# Reshaping a minibinder for a DUF1801 domain-containing protein

The target is a DUF1801 domain-containing protein from the Terrabacteria group. Its binding site is a set of strands bordered by loops.

Target sequence: MKRNPIVDRWFRGKPAERTLRRVRDVIMWSDSRMTEYLKHGTVQFAYKGDMANFIQVGAKTVTLMFNRGARIPGSFPHLEGSGPSARFIRLADLTEVEDRTVELNRIVVAWCEMMSPPRILSLRKPKRALAKKKKTAAGKTQVKSKPK

Starting minibinder, 65 residues: MTKEEKKAFLEKVIAVVKEMRASKQPIEVFQKHVDGLSKEEFEAVLEYFFFIESNEDLDKLYESI

In silico complex, binder last:
């Protein structure tokens, strides 16, 4: 997990600092591919595109907005919104973040998997090269099978 | 929503986006403008605000009015 010092300092002194930091921690621990940076004066979480950002950071409500949330595969009961794209989750305090950690984890993993090429696509180049080279599977199905 | 209401809503969205772009604190501008909106109004705002990333996007929205 890579901490961004500029992002880390952004949370200081916010009315809901503990709640905001906990959301950030859950997101960043959910998938090691996730990154964080500042955009538009708020924290943006991204992997191969922007996933979510804080759009309300008040003492009574933290709102995490997913601008392409409708496209994230899966069922997420607390991901709100009925428009064609935007979704959001509202969190009143630290207790509510804890109640939502599994769901947040599932959302982050689903985003990162959606934005990654499928494993089959990642192997497609070798498969095409083998077919082009000889249309023979002589080399072997899998040169790389070393790393799990 | 009437045609006039939709036009006024979109014009307000465009004005807020421009204010955010000029601000050193864009999210504070956004929060000020959405404070007090109904849930339906808030959801409608989200569909426009965070997809307007370029002048081309803004021009397309103007043309839709």
């Amino acid at each position: 997990m890579k901490r961004n010092p500029i992002v880390d300092r952004w949370f200081r002194g916010k009315p809901a600092e503990r709640t905001l930091r906990r959301v950030r921690d859950v997101i960043m621990w959910s998938d090691s591919r996730m990154t964080e940076y500042l955009k538009h004066g708020t924290v943006q979480f991204a992997y191969k595109g922007d996933m979510a950002n804080f759009i309300q950071v008040g003492a009574k409500t933290v709102t995490l907005m997913f601008n392409r949330g409708a496209r994230i595969p899966g069922s997420f009961p607390h991901l709100e919104g009925s428009g064609p794209s935007a979704r959001f989750i509202r969190l009143a305090d630290l207790t509510e973040v804890e109640d939502r950690t599994v769901e947040l984890n599932r959302i982050v993993v689903a985003w990162c998997e959606m934005m990654s090429p499928p494993r089959i696509l990642s192997l497609r180049k070798p498969k095409r090269a083998l077919a082009k080279k000889k249309k023979t599977a002589a080399g072997k199905t899998q040169v790389k099978s070393k790393p799990k | 929503m009437t045609k006039e209401e939709k036009k006024a809503f979109l014009e307000k969205v465009i004005a807020v986006v421009k204010e955010m772009r000029a601000s050193k604190q864009p999210i504070e501008v956004f929060q000020k403008h959405v404070d007090g909106l109904s849930k339906e109004e808030f959801e409608a705002v989200l569909e426009y605000f965070f997809f307007i990333e370029s002048n081309e996007d803004l021009d397309k929205l103007y043309e839709s009015i």

The target's strands present a hydrophobic patch of I55, M65 and F88, flanked by loops carrying H40, N67 and R68, and G81 to A86. The binder meets this surface with helices 2 and 3.

All structures and binding effects here are computed by a model, not measured. Each mutant is built on the running best and compared with it.

## F42Y

The swap F42Y in helix 3 makes the design less likely to bind, by the model. The original phenylalanine rests against target Q56 and F88, whereas the mutant cannot be placed reliably. Tyrosine adds only a hydroxyl, which may be hard to accommodate there.

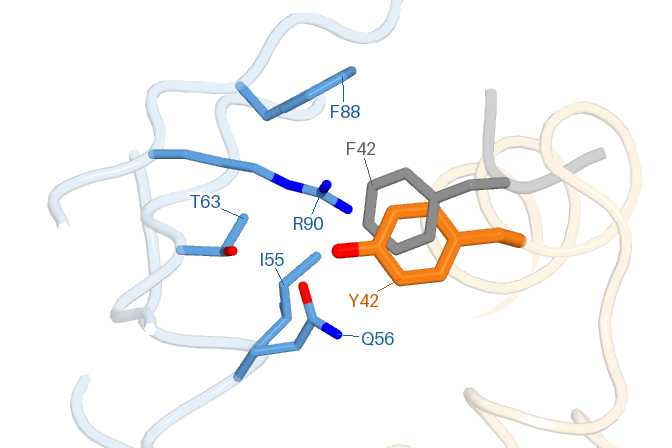
F42Y laid onto the earlier pose, with the old side chain gray, the new one orange, and target residues including Q56 and F88 blue. Throughout, dashed lines are the polar contacts of just the one model drawn; the description keeps to bonds found in a majority of the models.

## L10V and Y48F

Together, L10V in helix 1 and Y48F in helix 3 have a negative predicted effect. Neither original residue holds a target contact, yet the mutant's placement becomes uncertain. Contacts do not explain this; the binder's own packing may be disturbed.

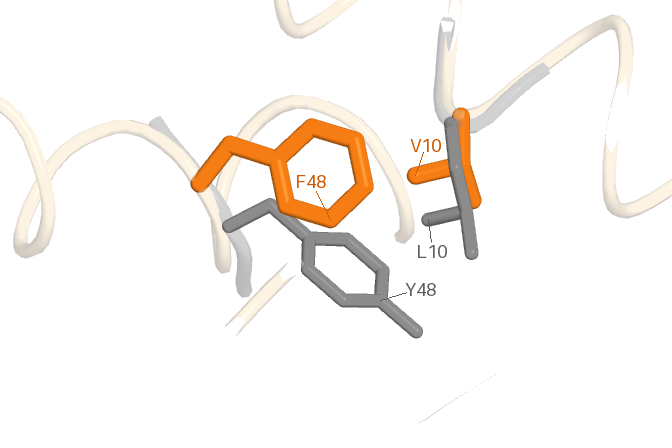
L10V and Y48F on the earlier pose, with no target residue close enough to draw.

## I27Y and K39Y

With I27Y and K39Y, the model finds binding far less likely. Binder I27, in helix 2, nestles against target T42 and I55, while binder K39, in helix 3, forms a salt bridge with target E80. No dependable pose remains. Crowding at 27 or the lost charge at 39 could be responsible.

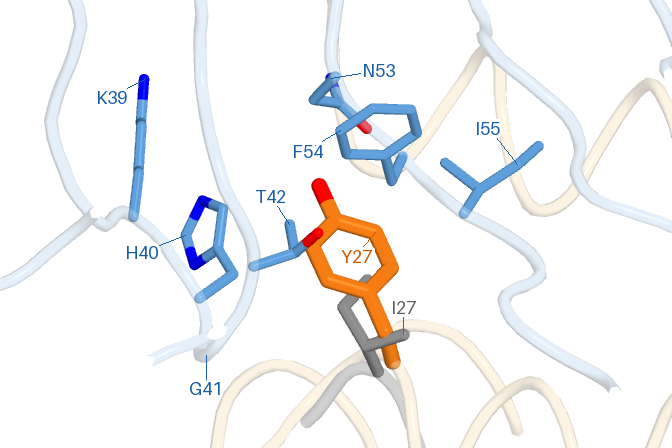
I27Y on the earlier pose, near target H40, T42 and I55.

## E43D and E47D

The predicted effect of E43D with E47D is negative. Both helix 3 glutamates hydrogen-bond to a target loop, E43 at S82 and E47 at the backbone of S85 and A86. The mutant has no convincing pose. Aspartate keeps the charge but is one carbon shorter, so reach probably matters at one or both positions.

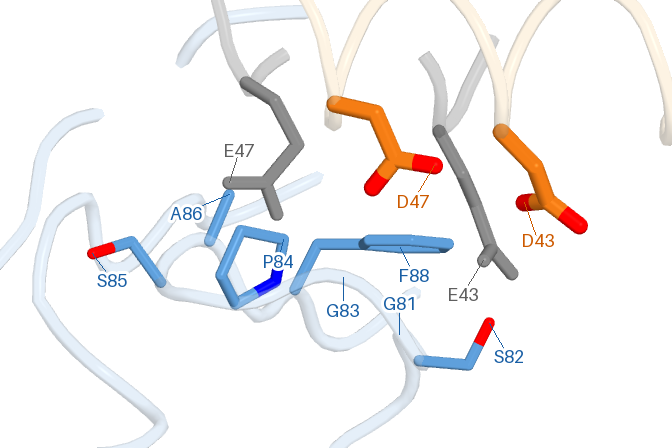
E43D and E47D on the earlier pose, beside target G81 to A86 and F88.

## F30W and F51R

Combining F30W and F51R has a strongly negative predicted effect. Binder F30, in helix 2, leans on target I55, while F51, in helix 3, has no consistent partner in the starting design. The model cannot settle on a placement for the mutant. The larger ring, the new charge or both may be at fault.

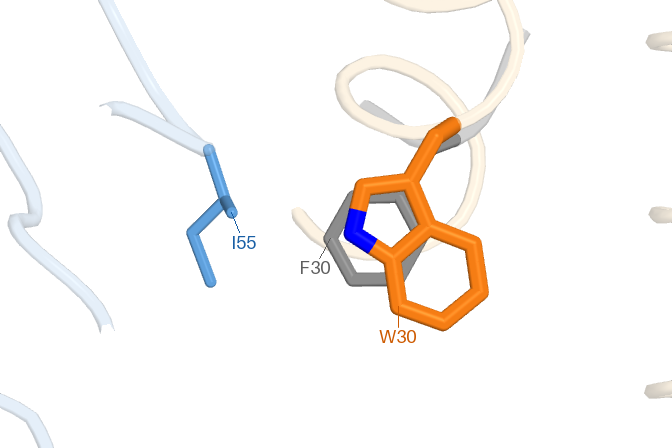
F30W on the earlier pose, next to target I55.

## F42E and L46Y

The mutant carrying F42E and L46Y is much less likely to bind, by the model. Binder F42 touches target Q56 and F88, and binder L46 sits among target I55, M65, A86 and F88. With the swaps, the pose becomes unreliable. A carboxylate and a bulky phenol plausibly suit this greasy patch poorly, though their effects cannot be separated.

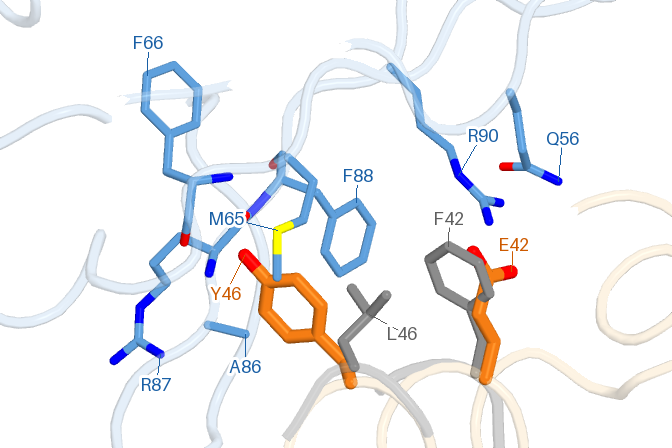
F42E and L46Y on the earlier pose, facing target Q56, M65, A86 and F88.

## E40K and E53D

For E40K with E53D, the predicted effect is strongly positive. Binder position 40, in helix 3, has no stable target contact before or after. Binder E53, in a loop, only grazes target K39, and D53 has no lasting partner.

Elsewhere, binder I27 gains contact with target H40, and binder Q31 with target I55. Binder E43 trades a hydrogen bond to the target's S82 side chain for one to the G83 backbone, while binder E47 stops packing against target A86. The reduced negative charge may help the binder settle, but the cause is unclear and neither swap can take sole credit. Both are carried forward in the new running best.

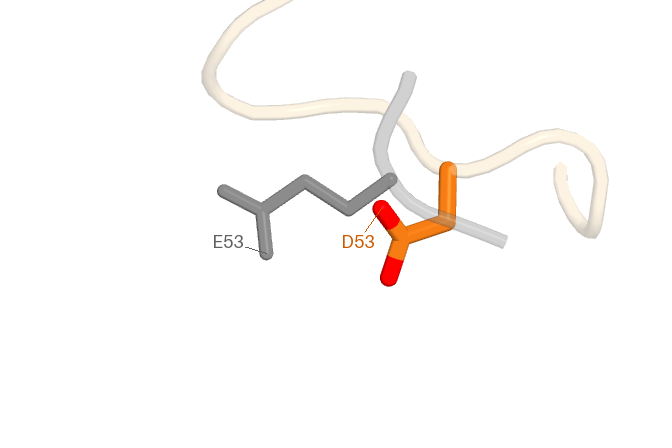
E53D with the old binder laid onto the new pose, and no target residue close enough to draw.

## Q31W

Q31W in helix 2 leaves the design far less likely to bind, by the model. Glutamine lies against target I55 and Q56 and hydrogen-bonds to the V57 backbone. Tryptophan keeps that packing but bonds to the I55 backbone instead. Binder F42 loses target I55 as F50 gains it, and binder E47 loses target G83. The large ring seems to shift the fit beyond its own site.

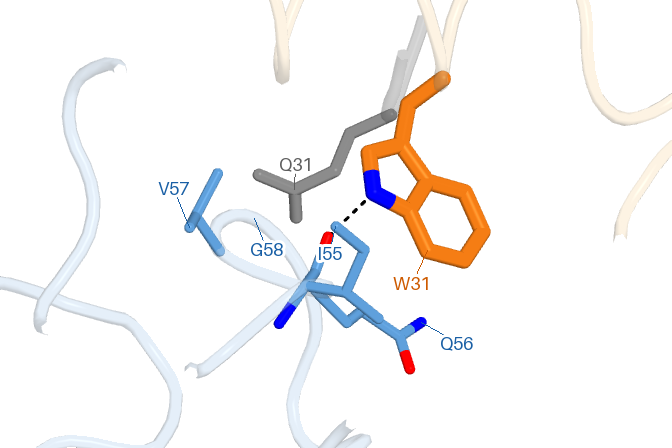
Q31W beside target I55, Q56, V57 and G58.

## V34I

V34I in helix 2 makes the design more likely to bind, by the model. Valine only brushes target Q56, whereas isoleucine packs against it. One extra carbon apparently closes a small gap while preserving the branched, nonpolar character. This swap joins E40K and E53D in the running best.

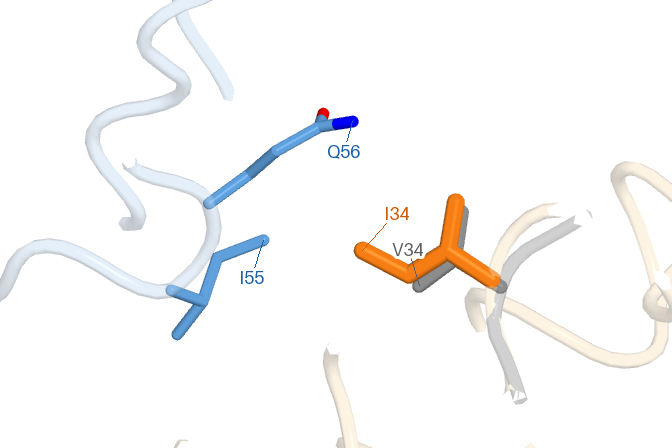
V34I beside target I55 and Q56.

## F51G

The swap F51G has a large negative predicted effect. In the running best, binder F51 now lies across target N67, R68 and S85, and glycine gives up these contacts. Regained contacts of binder E43 and E47 with target S82 and A86 do not compensate. The missing ring is the likely cost, and glycine may also loosen helix 3.

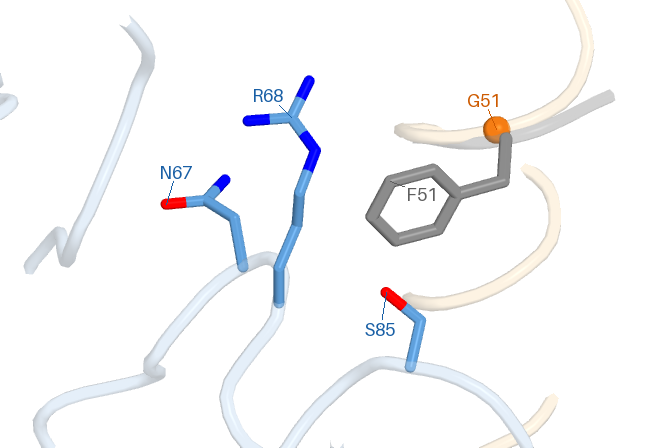
F51G with target N67, R68 and S85.

## I34R

By the model, I34R lowers the likelihood of binding. Arginine only skims target Q56, where isoleucine packs, and binder Q31 loses contact with target I55. Taken with the valine result, this suggests that position 34 needs a shape that fits against Q56, which length alone does not supply.

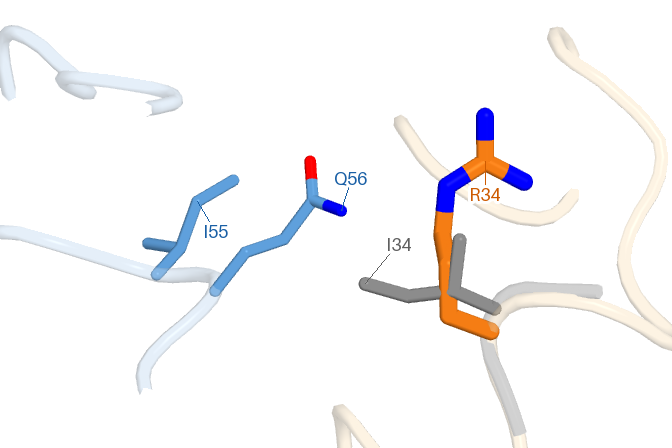
I34R beside target I55 and Q56.

## Y48A

The predicted effect of Y48A is essentially neutral. Neither tyrosine nor alanine keeps a target contact, so the ring appears dispensable. This hints that L10V was the costly partner of Y48F, although the substitution and background differ. The running best retains Y48.

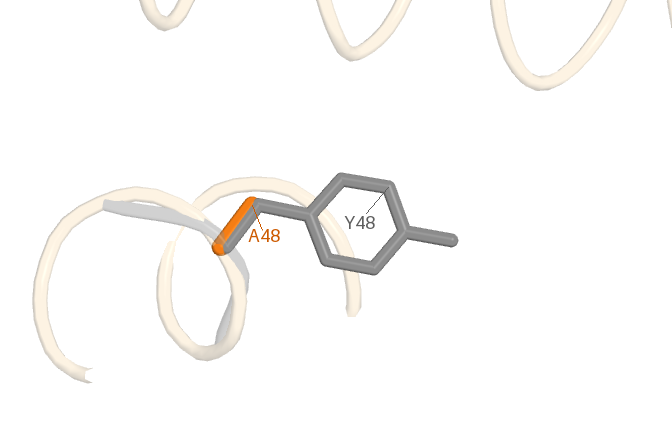
Y48A, with no target residue close enough to draw.

## K24T and F51Q

Pairing K24T with F51Q makes binding much less likely, by the model. Binder loop position 24 has no regular target partner with either residue. Glutamine at 51, like glycine, loses the packing against target N67, R68 and S85. Binder P26 and I27 also let go of target H40.

A new salt bridge from binder E28 to target K14 and a hydrogen bond from binder D35 to target Q56 fail to offset this. Losing the ring again seems costly, though K24T may contribute.

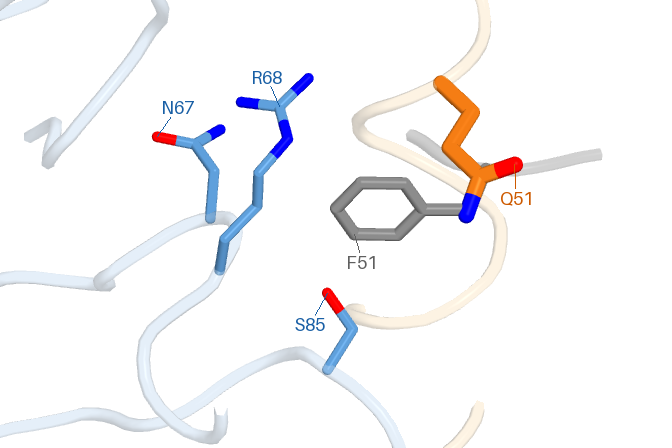
F51Q with target N67, R68 and S85.

## L46W

L46W carries a strongly negative predicted effect. Tryptophan touches target I55, M65 and F88, just as leucine does. However, binder I27 loses its packing and backbone hydrogen bond with target H40, and binder Q31 loses target I55. A large ring here may wedge helix 2 away, and a size limit would also fit the earlier mutant containing L46Y.

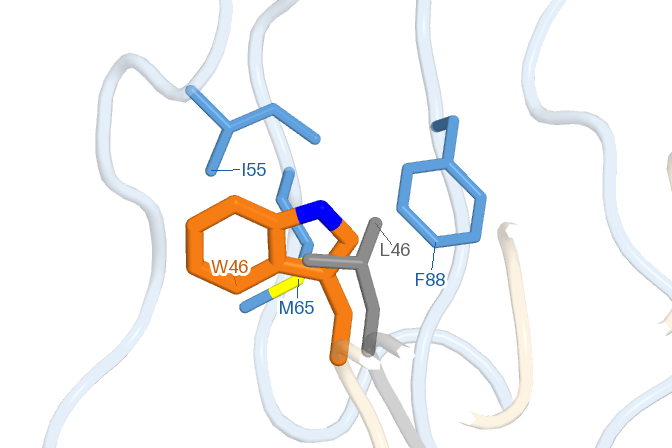
L46W against target I55, M65 and F88.

## K24A and F50Y

The model rates the mutant with K24A and F50Y as far less likely to bind. Position 24 again has no firm target contact. In helix 3, binder F50 rests on target H40 and M65, but tyrosine moves to target N67 and R68. Helix 2 gains contacts with target V57 and G58, while its Q31 loses target I55. The hydroxyl may steer the ring away from the nonpolar M65, though this pair does not isolate F50Y.

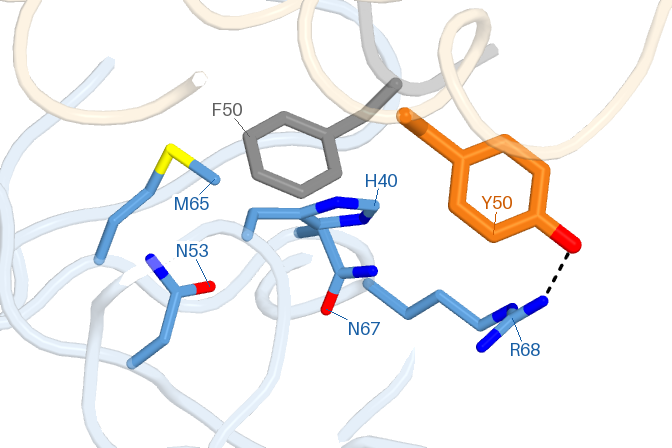
F50Y among target H40, N53, M65, N67 and R68.

## E47D

On its own, E47D has a large negative predicted effect. Glutamate runs along target G83, P84 and S85 and hydrogen-bonds to the backbone of S85 and A86. Aspartate keeps only the P84 contact. Since the charge is unchanged, the likely cause is that the shorter side chain cannot reach the backbone amides.

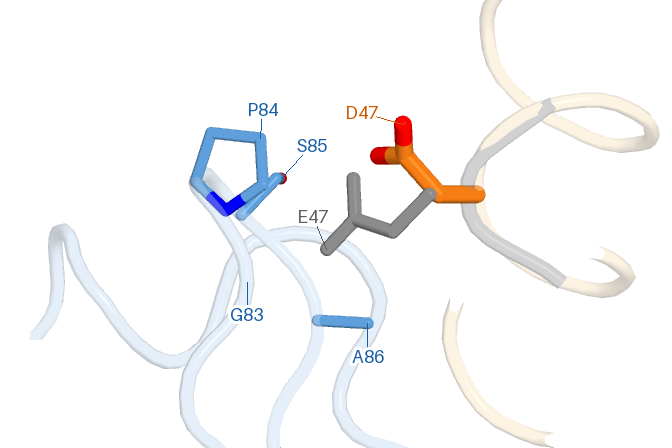
E47D beside target G83, P84, S85 and A86.

## The final design and what the target wants

The overall best design carries V34I, E40K and E53D. By the model, it is far more likely to bind than the start, and its interface is predicted with confidence.

Final sequence: MTKEEKKAFLEKVIAVVKEMRASKQPIEVFQKHIDGLSKKEFEAVLEYFFFIDSNEDLDKLYESI

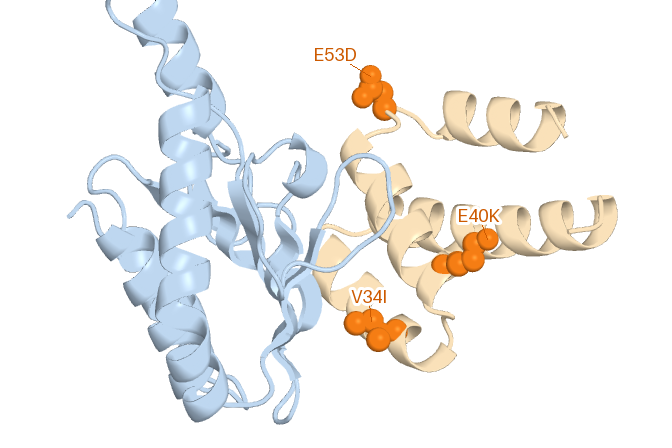
The final complex, with the target pale blue, the binder pale orange, and the V34I, E40K and E53D side chains as orange spheres.

At the center, the predictions favor close-fitting nonpolar side chains over target I55, M65 and F88, supplied by binder I27, F30, F42, L46 and F50. Around them, binder P26, I27, F49 and F50 gather at target H40, isoleucine at 34 fits against target Q56, and phenylalanine at 51 covers target N67, R68 and S85.

The favored polar side chains are those that reach the target's backbone: binder Q31 to V57, E43 to S82 and G83, and E47 to S85 and A86. Binder K40 and D53 are favored as a pair, although neither holds a direct contact.

The predictions argue against tryptophan at 31 or 46, tyrosine at 42, arginine at 34, shortening E47 and removing the ring at 51. Larger side chains at 27 and 30, and a hydroxyl at 50, are also suspect, but that evidence comes only from paired swaps.